The target is the tRNA-binding domain of the phenylalanine–tRNA ligase beta subunit from Anaeromyxobacter dehalogenans.

Target sequence: GAELKGVVAARIAASEPHPNAEKLSVTRVDAGGGEPLQVVCGAKNYRVGDVVPLATVGAELPGGARISKAKLRGVESFGMLCSARELGLSADASGLLILPPGTVPGTPIG

Starting minibinder sequence: DEEFVRFLREAVEKQVAAGISHRGSLRFLVMQEFQHHLKRVGEKHPEEAEERFDDLLDVELDEWEEEQAQ

A model of the two together, with the target as the first chain:
Amino acid sequence: GAELKGVVAARIAASEPHPNAEKLSVTRVDAGGGEPLQVVCGAKNYRVGDVVPLATVGAELPGGARISKAKLRGVESFGMLCSARELGLSADASGLLILPPGTVPGTPIG
Amino acid sequence: DEEFVRFLREAVEKQVAAGISHRGSLRFLVMQEFQHHLKRVGEKHPEEAEERFDDLLDVELDEWEEEQAQ
Repeated sequence: GAELKGVVAARIAASEPHPNAEKLSVTRVDAGGGEPLQVVCGAKNYRVGDVVPLATVGAELPGGARISKAKLRGVESFGMLCSARELGLSADASGLLILPPGTVPGTPIG
Repeated sequence: DEEFVRFLREAVEKQVAAGISHRGSLRFLVMQEFQHHLKRVGEKHPEEAEERFDDLLDVELDEWEEEQAQ
């Protein structure tokens, strides 16, 4: 398949309900770069401490989507957390891909 | 509102065809595209336009999500 660019492992360090959107959460994720990133997420199948794929700003997904900073109901998101289907790794679209617990934040996916 | 609905439906269809599979991801990518569009056309009141668009997108995504569950 196509090479993934800009998708890295990220640990969810915090998750709070979005102040203006009941189906969203505002997460803080550790992508290995020192300062956690704010990422708005609509999936519910994770816990704080899980390691998940983050498509960082500038990432390119297999279907051609390029990730930029976006604002969702007034809250900025610096990337997008991904399912396995969105990364072309499997047919599983039930939620975020949960990576093995020992996965090091910042590790390139793909 | 008809132009916004056409925009959002085309954008959702595009992302679903590209393999995007979750409401949150669809919302991110469609809003990202709309925000780029507003910058491109020089919208003077982008926050007001985004709010209206996002309300319409919520309705569309609710319908899409229910269809996936059936």

All structures and binding outcomes described here come from computational prediction, not from measurement.

The first design carries F28V, in helix 2 of the binder, and is predicted to be deleterious relative to the start. The phenylalanine ring lies among target residues I67, A70, L72, S77, G79 and M80, whereas valine reaches only L72. Valine is probably too small to fill this largely nonpolar pocket. The starting sequence remains the incumbent, the best design so far.

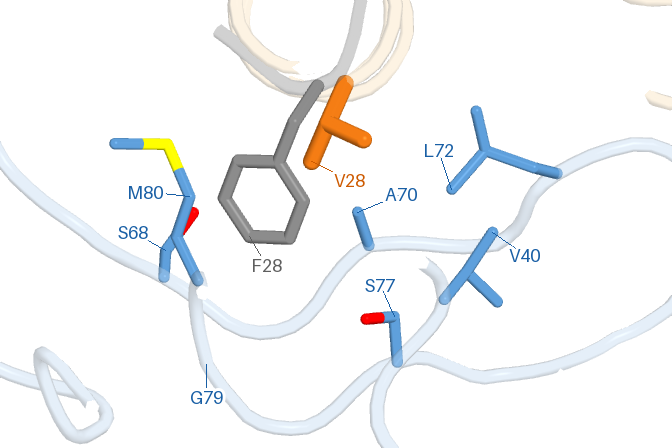
F28V near target A70, L72 and M80, with the old side chain in gray, the new one in orange and target residues in blue. Dashes in these pictures mark polar contacts in a single prediction; only those that persist from model to model count as bonds in the text.

Together, H22T, Q35K and D54E are predicted to be neutral. In the binder's loop, T22 trades histidine's packing against target G42 and A43 for a hydrogen bond to target E86. In helix 2, K35 loses glutamine's hold on target K71, and in helix 3, E54 hydrogen bonds to target R73 but lacks the former salt bridge. Gains and losses may cancel, and none of the replacements is kept.

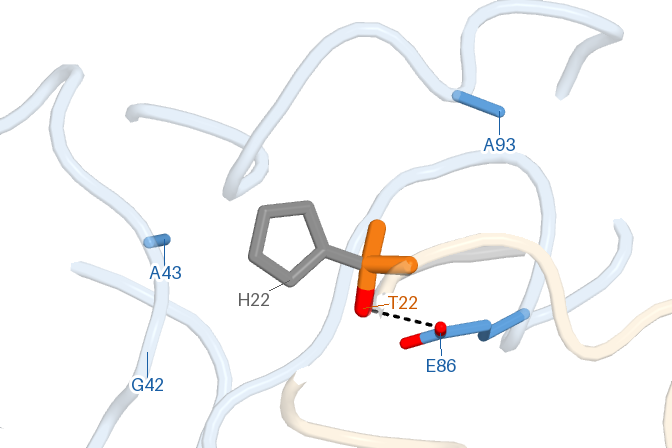
H22T with target G42, A43, E86 and A93.

The loop replacement I20V is also predicted to be neutral. Isoleucine rests against target E86, while the shorter valine only grazes it. That contact appears to contribute little, and the incumbent is unchanged.

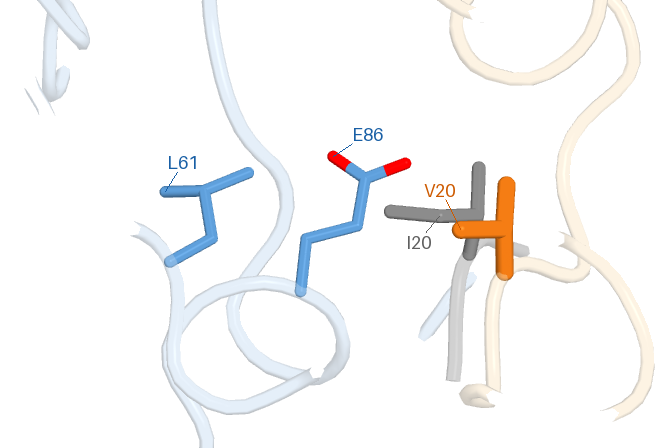
I20V beside target L61 and E86.

A design combining R23K, S25G and R27K in helix 2 is predicted to be deleterious and is set aside. The new lysines, like the arginines before them, put positive charge near target K23 and R73. Glycine gives up serine's packing against target M80 and its hydrogen bond to target E86, and it generally favors helices less. S25G is thus a plausible cause, although this design cannot separate the three effects.

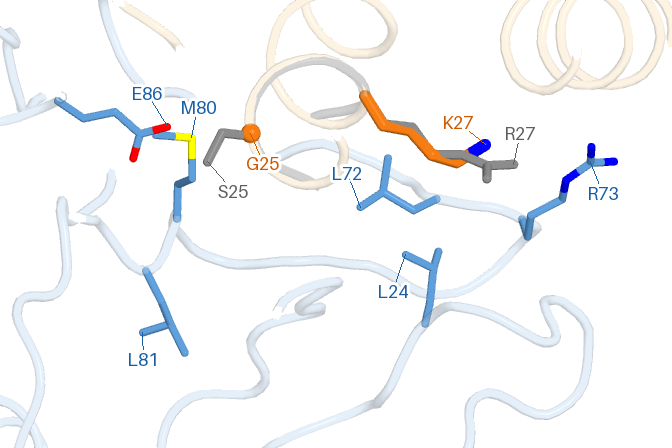
R27K and S25G with target L24, R73, M80 and E86.

For E51Q, in helix 3, the prediction is neutral. Glutamate and glutamine both sit at the edge of contact with target R73, so removing the charge breaks no steady salt bridge. The incumbent keeps E51.

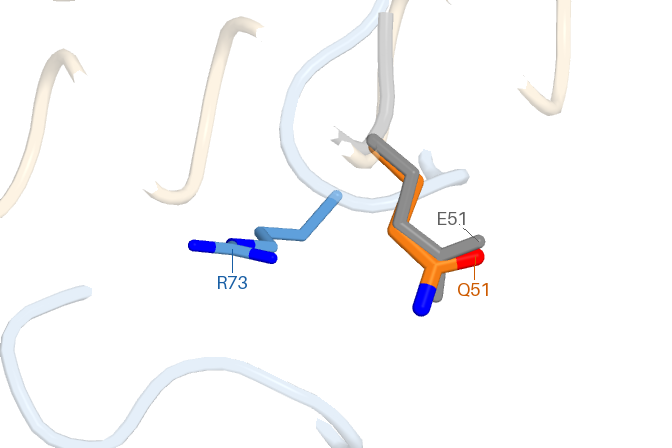
E51Q and target R73.

S25V, made alone, is predicted to be deleterious. Valine still touches target M80 and lies against target E86, but it has no hydroxyl to donate a hydrogen bond to the carboxylate. Binder A18 and I20 also lose their contacts with target G63 and E86, respectively. The site seems to suit a small polar side chain, and serine stays.

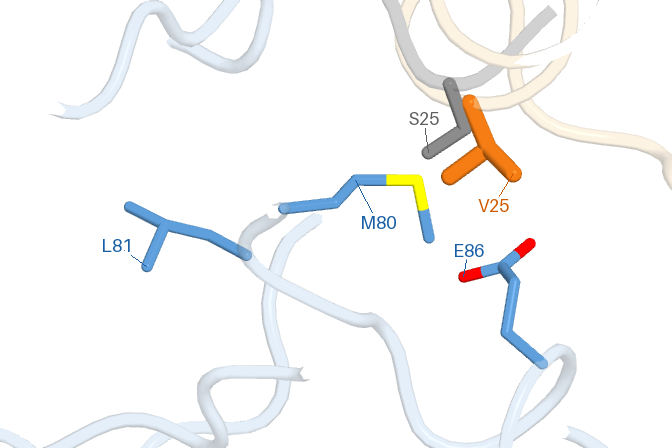
S25V with target M80, L81 and E86.

The loop replacement S21Q is predicted to be beneficial. Serine and glutamine alike make only glancing contact with target R85, E86 and A93, and the neighboring binder H22 loses its contact with target G42. The contacts do not explain the gain. This design becomes the incumbent, carrying Q21 forward.

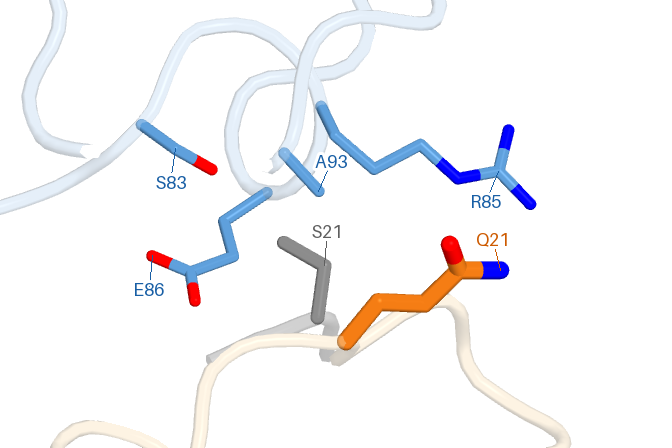
S21Q near target S83, R85, E86 and A93.

In helix 2, L29E is predicted to be strongly deleterious. Leucine lies against the nonpolar side chains of target A65 and M80, and with glutamate the binder can no longer be placed reliably on the target. A likely reason is the cost of stripping water from a carboxylate and burying it without a compensating partner. L29 is retained.

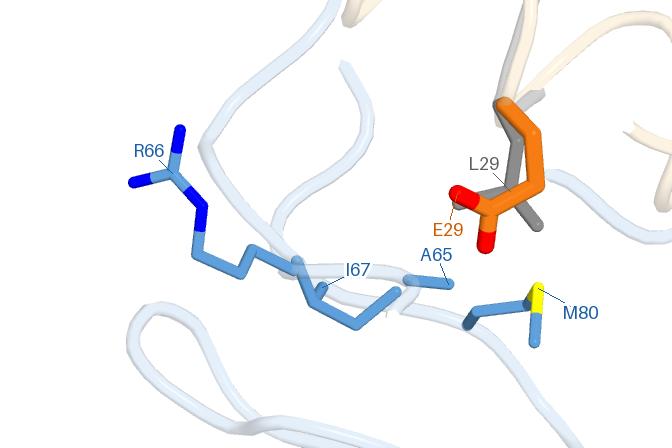
L29E with target A65, R66, I67 and M80.

S25L is predicted to be strongly deleterious as well. Serine fits against target M80 while hydrogen bonding to target E86, but the leucine design yields no dependable binding arrangement. Leucine lacks the hydroxyl, as valine does, and is larger still, so crowding may account for the heavier penalty. The incumbent stands.

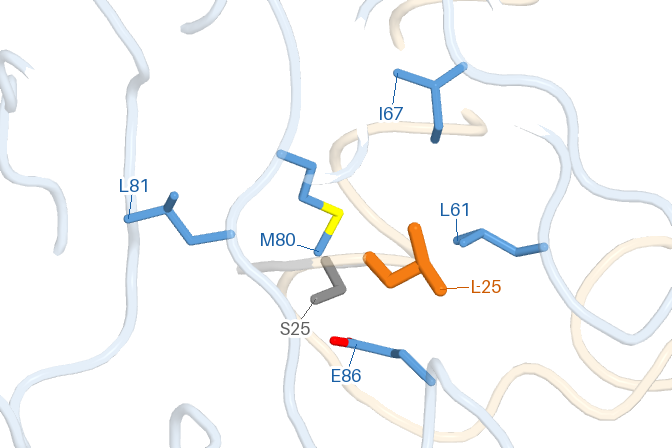
S25L among target L61, I67, M80, L81 and E86.

Shortening an acidic side chain in helix 3 with E51D is predicted to be neutral. Aspartate, like glutamate, comes only marginally within reach of target R73. Elsewhere, binder E65 loses its salt bridge to target K23 at no evident cost. Position 51 appears tolerant of conservative changes, and the replacement is not kept.

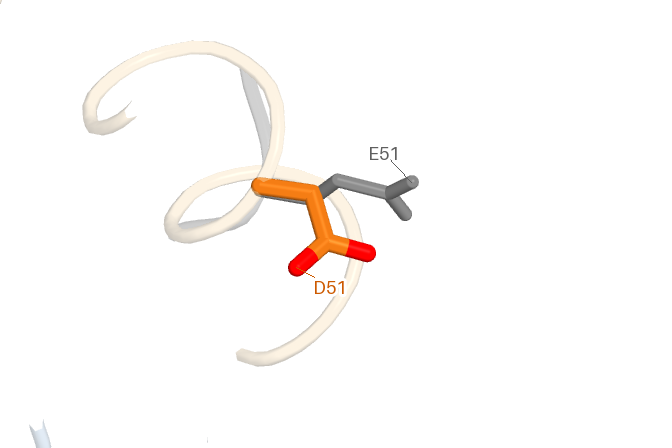
E51D, with no target residue close enough to be drawn.

The combination of G19E, S25W and Q32T is predicted to be strongly deleterious and is rejected. In the incumbent, loop residue G19 skims target R85, S25 bonds to target E86, and Q32 in helix 2 hydrogen bonds to the target backbone at R66 and S68. The new design has no trustworthy modelled complex to compare. A bulky tryptophan at position 25 fits the pattern seen with leucine, but the other replacements may share the blame.

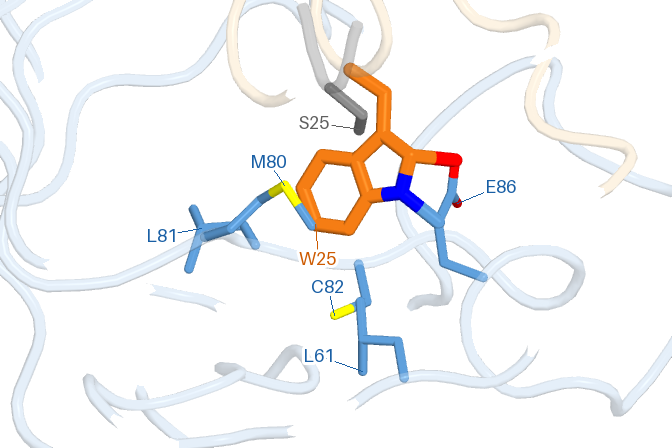
S25W among target L61, M80, L81, C82 and E86.

With Q35L, in helix 2, the predicted effect is deleterious. Glutamine lies along target K71 and hydrogen bonds to its backbone. Leucine touches target A70 and K71 but cannot form that bond, and a new salt bridge from binder E50 to target K71 does not make up the difference. A nonpolar group may be a poor neighbor for this stretch of backbone. The lost bond alone is an incomplete explanation, since the neutral design containing Q35K also lacks it. Q35 stays.

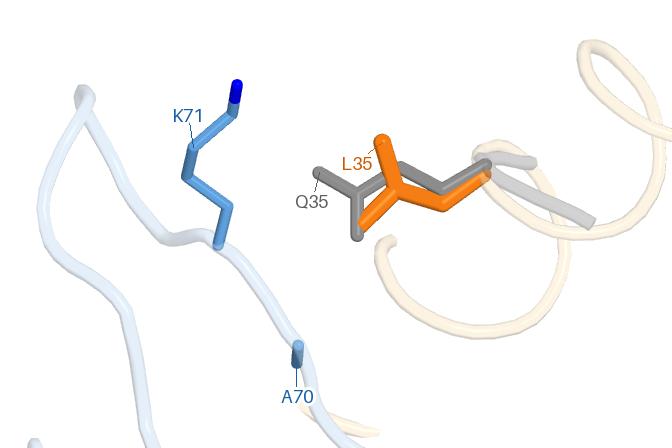
Q35L beside target A70 and K71.

H22L, in the loop, is predicted to be beneficial. The incumbent's histidine touches target A43, whereas leucine settles against target S83, E86 and G95. Its shape probably fits this neighboring patch more closely, a reminder that polar residues and backbone also offer surfaces for packing. The new incumbent carries both Q21 and L22.

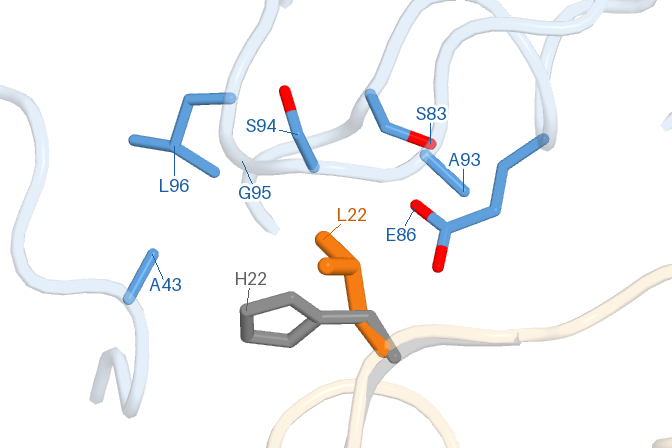
H22L with target A43, S83, E86 and G95.

On this background, the reversion Q21S is predicted to be neutral. Glutamine now contacts target A93. Serine keeps that contact, adds packing against target R85 and a hydrogen bond to target S83, and bonds through its backbone to target E86. Glutamine's earlier advantage is no longer apparent, which suggests that it depends on the residue at position 22. The incumbent retains Q21.

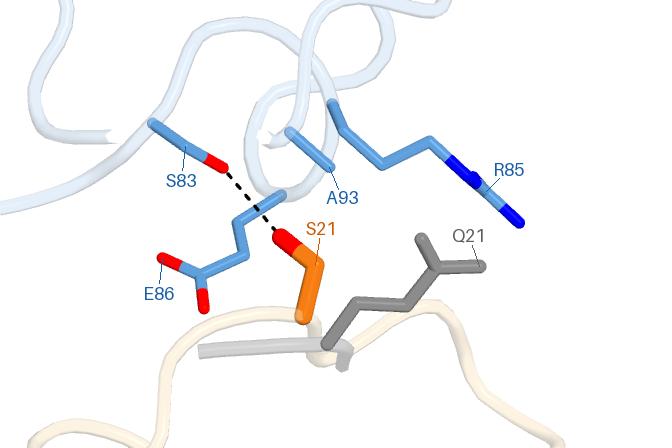
Q21S near target S83, R85, E86 and A93.

The helix 3 replacement D55L is predicted to be deleterious. Aspartate forms a salt bridge with target R73, while leucine merely leans against the arginine. Binder D54 rearranges its hydrogen bonding and picks up a salt bridge to the same residue, apparently without compensating. Negative charge seems more useful here than nonpolar contact, and D55 is kept.

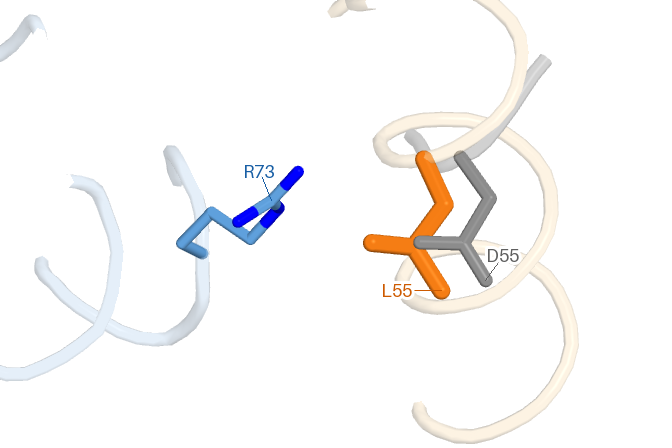
D55L and target R73.

In helix 1, L8I has a neutral predicted effect. Neither isomer makes lasting contact with the target, and the exchange preserves size and hydrophobic character. The incumbent is unchanged.

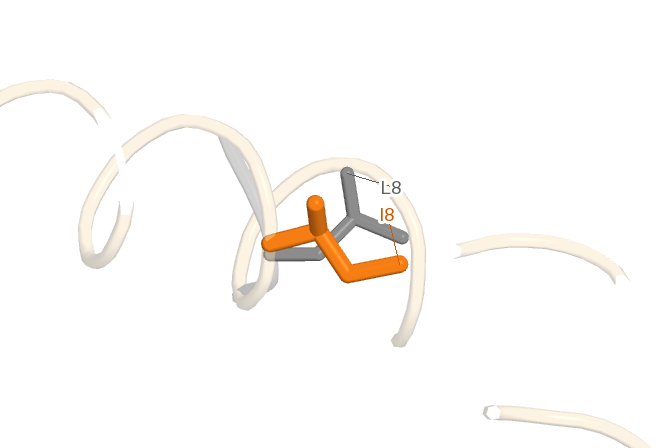
L8I, with no target residue near enough to be shown.

Made together, L8I, Q21S and R23P are predicted to be beneficial. Binder I8 stays away from the interface, and S21 again hydrogen bonds to target S83 and E86. Early in helix 2, binder R23 presses a positive charge close to target K23, whereas proline is uncharged and makes no steady contact with the target. Proline is also generally well tolerated at the start of a helix.

Because L8I and Q21S are each neutral on the same incumbent, relief of repulsion by R23P is an attractive explanation. R23P is not tested alone, however, and the gain may require the combination. All three replacements pass into the new incumbent.

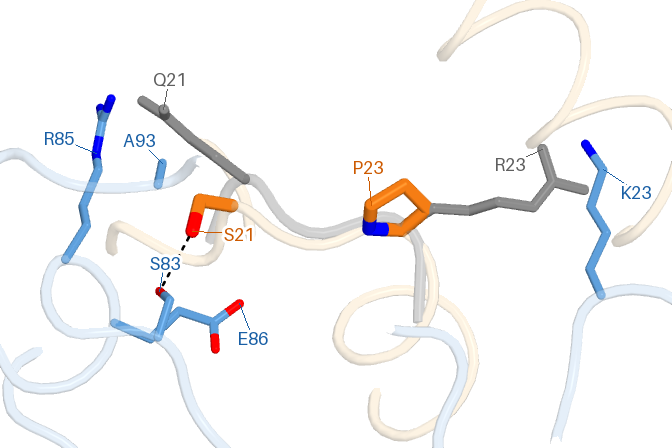
Q21S and R23P with target K23, S83, R85, E86 and A93.

The loop replacement L22I is predicted to be deleterious. Isoleucine preserves leucine's contacts with target S83, E86 and G95, including the hydrogen bond from the binder backbone to E86, so the contacts do not account for the result. Branching closer to the backbone may subtly worsen the fit of the loop. L22 remains.

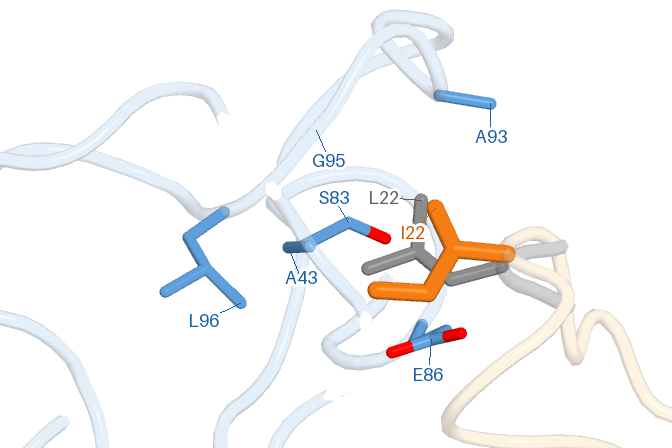
L22I with target A43, S83, E86 and G95.

A design with Q15Y, L22T and F28I is predicted to be deleterious and is not adopted. In helix 1, tyrosine makes fuller contact with target A65 than glutamine does. Threonine hydrogen bonds to target E86 but loses leucine's packing, and binder S21 loses its bonds to target S83 and E86. Isoleucine reaches only target L72 and M80 in the pocket that phenylalanine fills. Losses in the loop and pocket probably outweigh any gain from tyrosine, although their shares cannot be assigned.

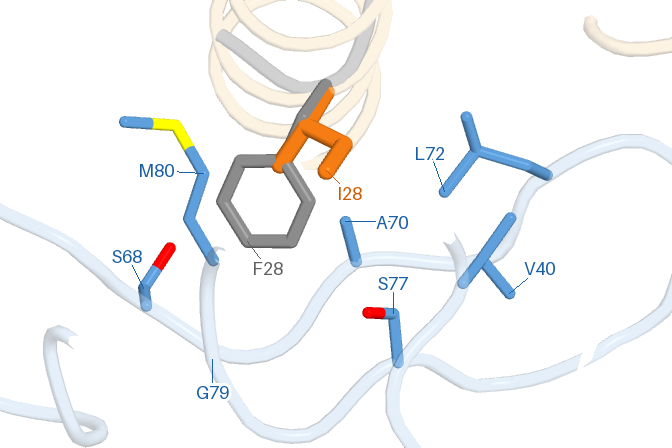
F28I among target A70, L72, S77, G79 and M80.

The best design overall differs from the start by L8I, H22L and R23P, with position 21 back at serine. It is predicted to be a large improvement on the start, and its interface is modelled with confidence.

Final sequence: DEEFVRFIREAVEKQVAAGISLPGSLRFLVMQEFQHHLKRVGEKHPEEAEERFDDLLDVELDEWEEEQAQ

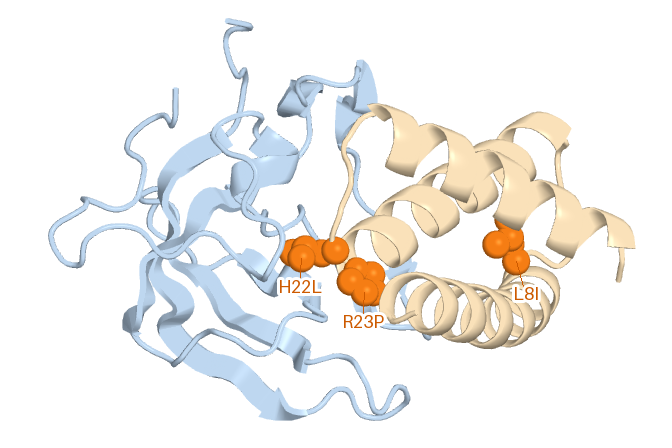
The whole final complex, with the target in pale blue, the binder in pale orange and the side chains that differ from the start as orange spheres.

Against this target, the predictions favor a nonpolar center on binder helix 2. An aromatic F28 fills the pocket around target I67, L72 and M80, and L29 covers target A65 and M80. Hydrogen-bonding side chains flank this center: a small S25 for target E86, and Q32, Q35 and H36 along target R66, S68 and K71. In the binder's loop, leucine is the preferred residue among those tried at position 22, with either serine or glutamine before it. On helix 3, acidic residues meet the target's positive charges, with D55 and D58 facing target R73, and D62 and E65 facing target K23.

The predictions disfavor smaller branched side chains at binder position 28, negative charge at 29, larger nonpolar residues at 25, isoleucine at 22, and leucine in place of Q35 or D55. More tentatively, they favor keeping positive charge out of binder position 23, where it would lie beside a target lysine.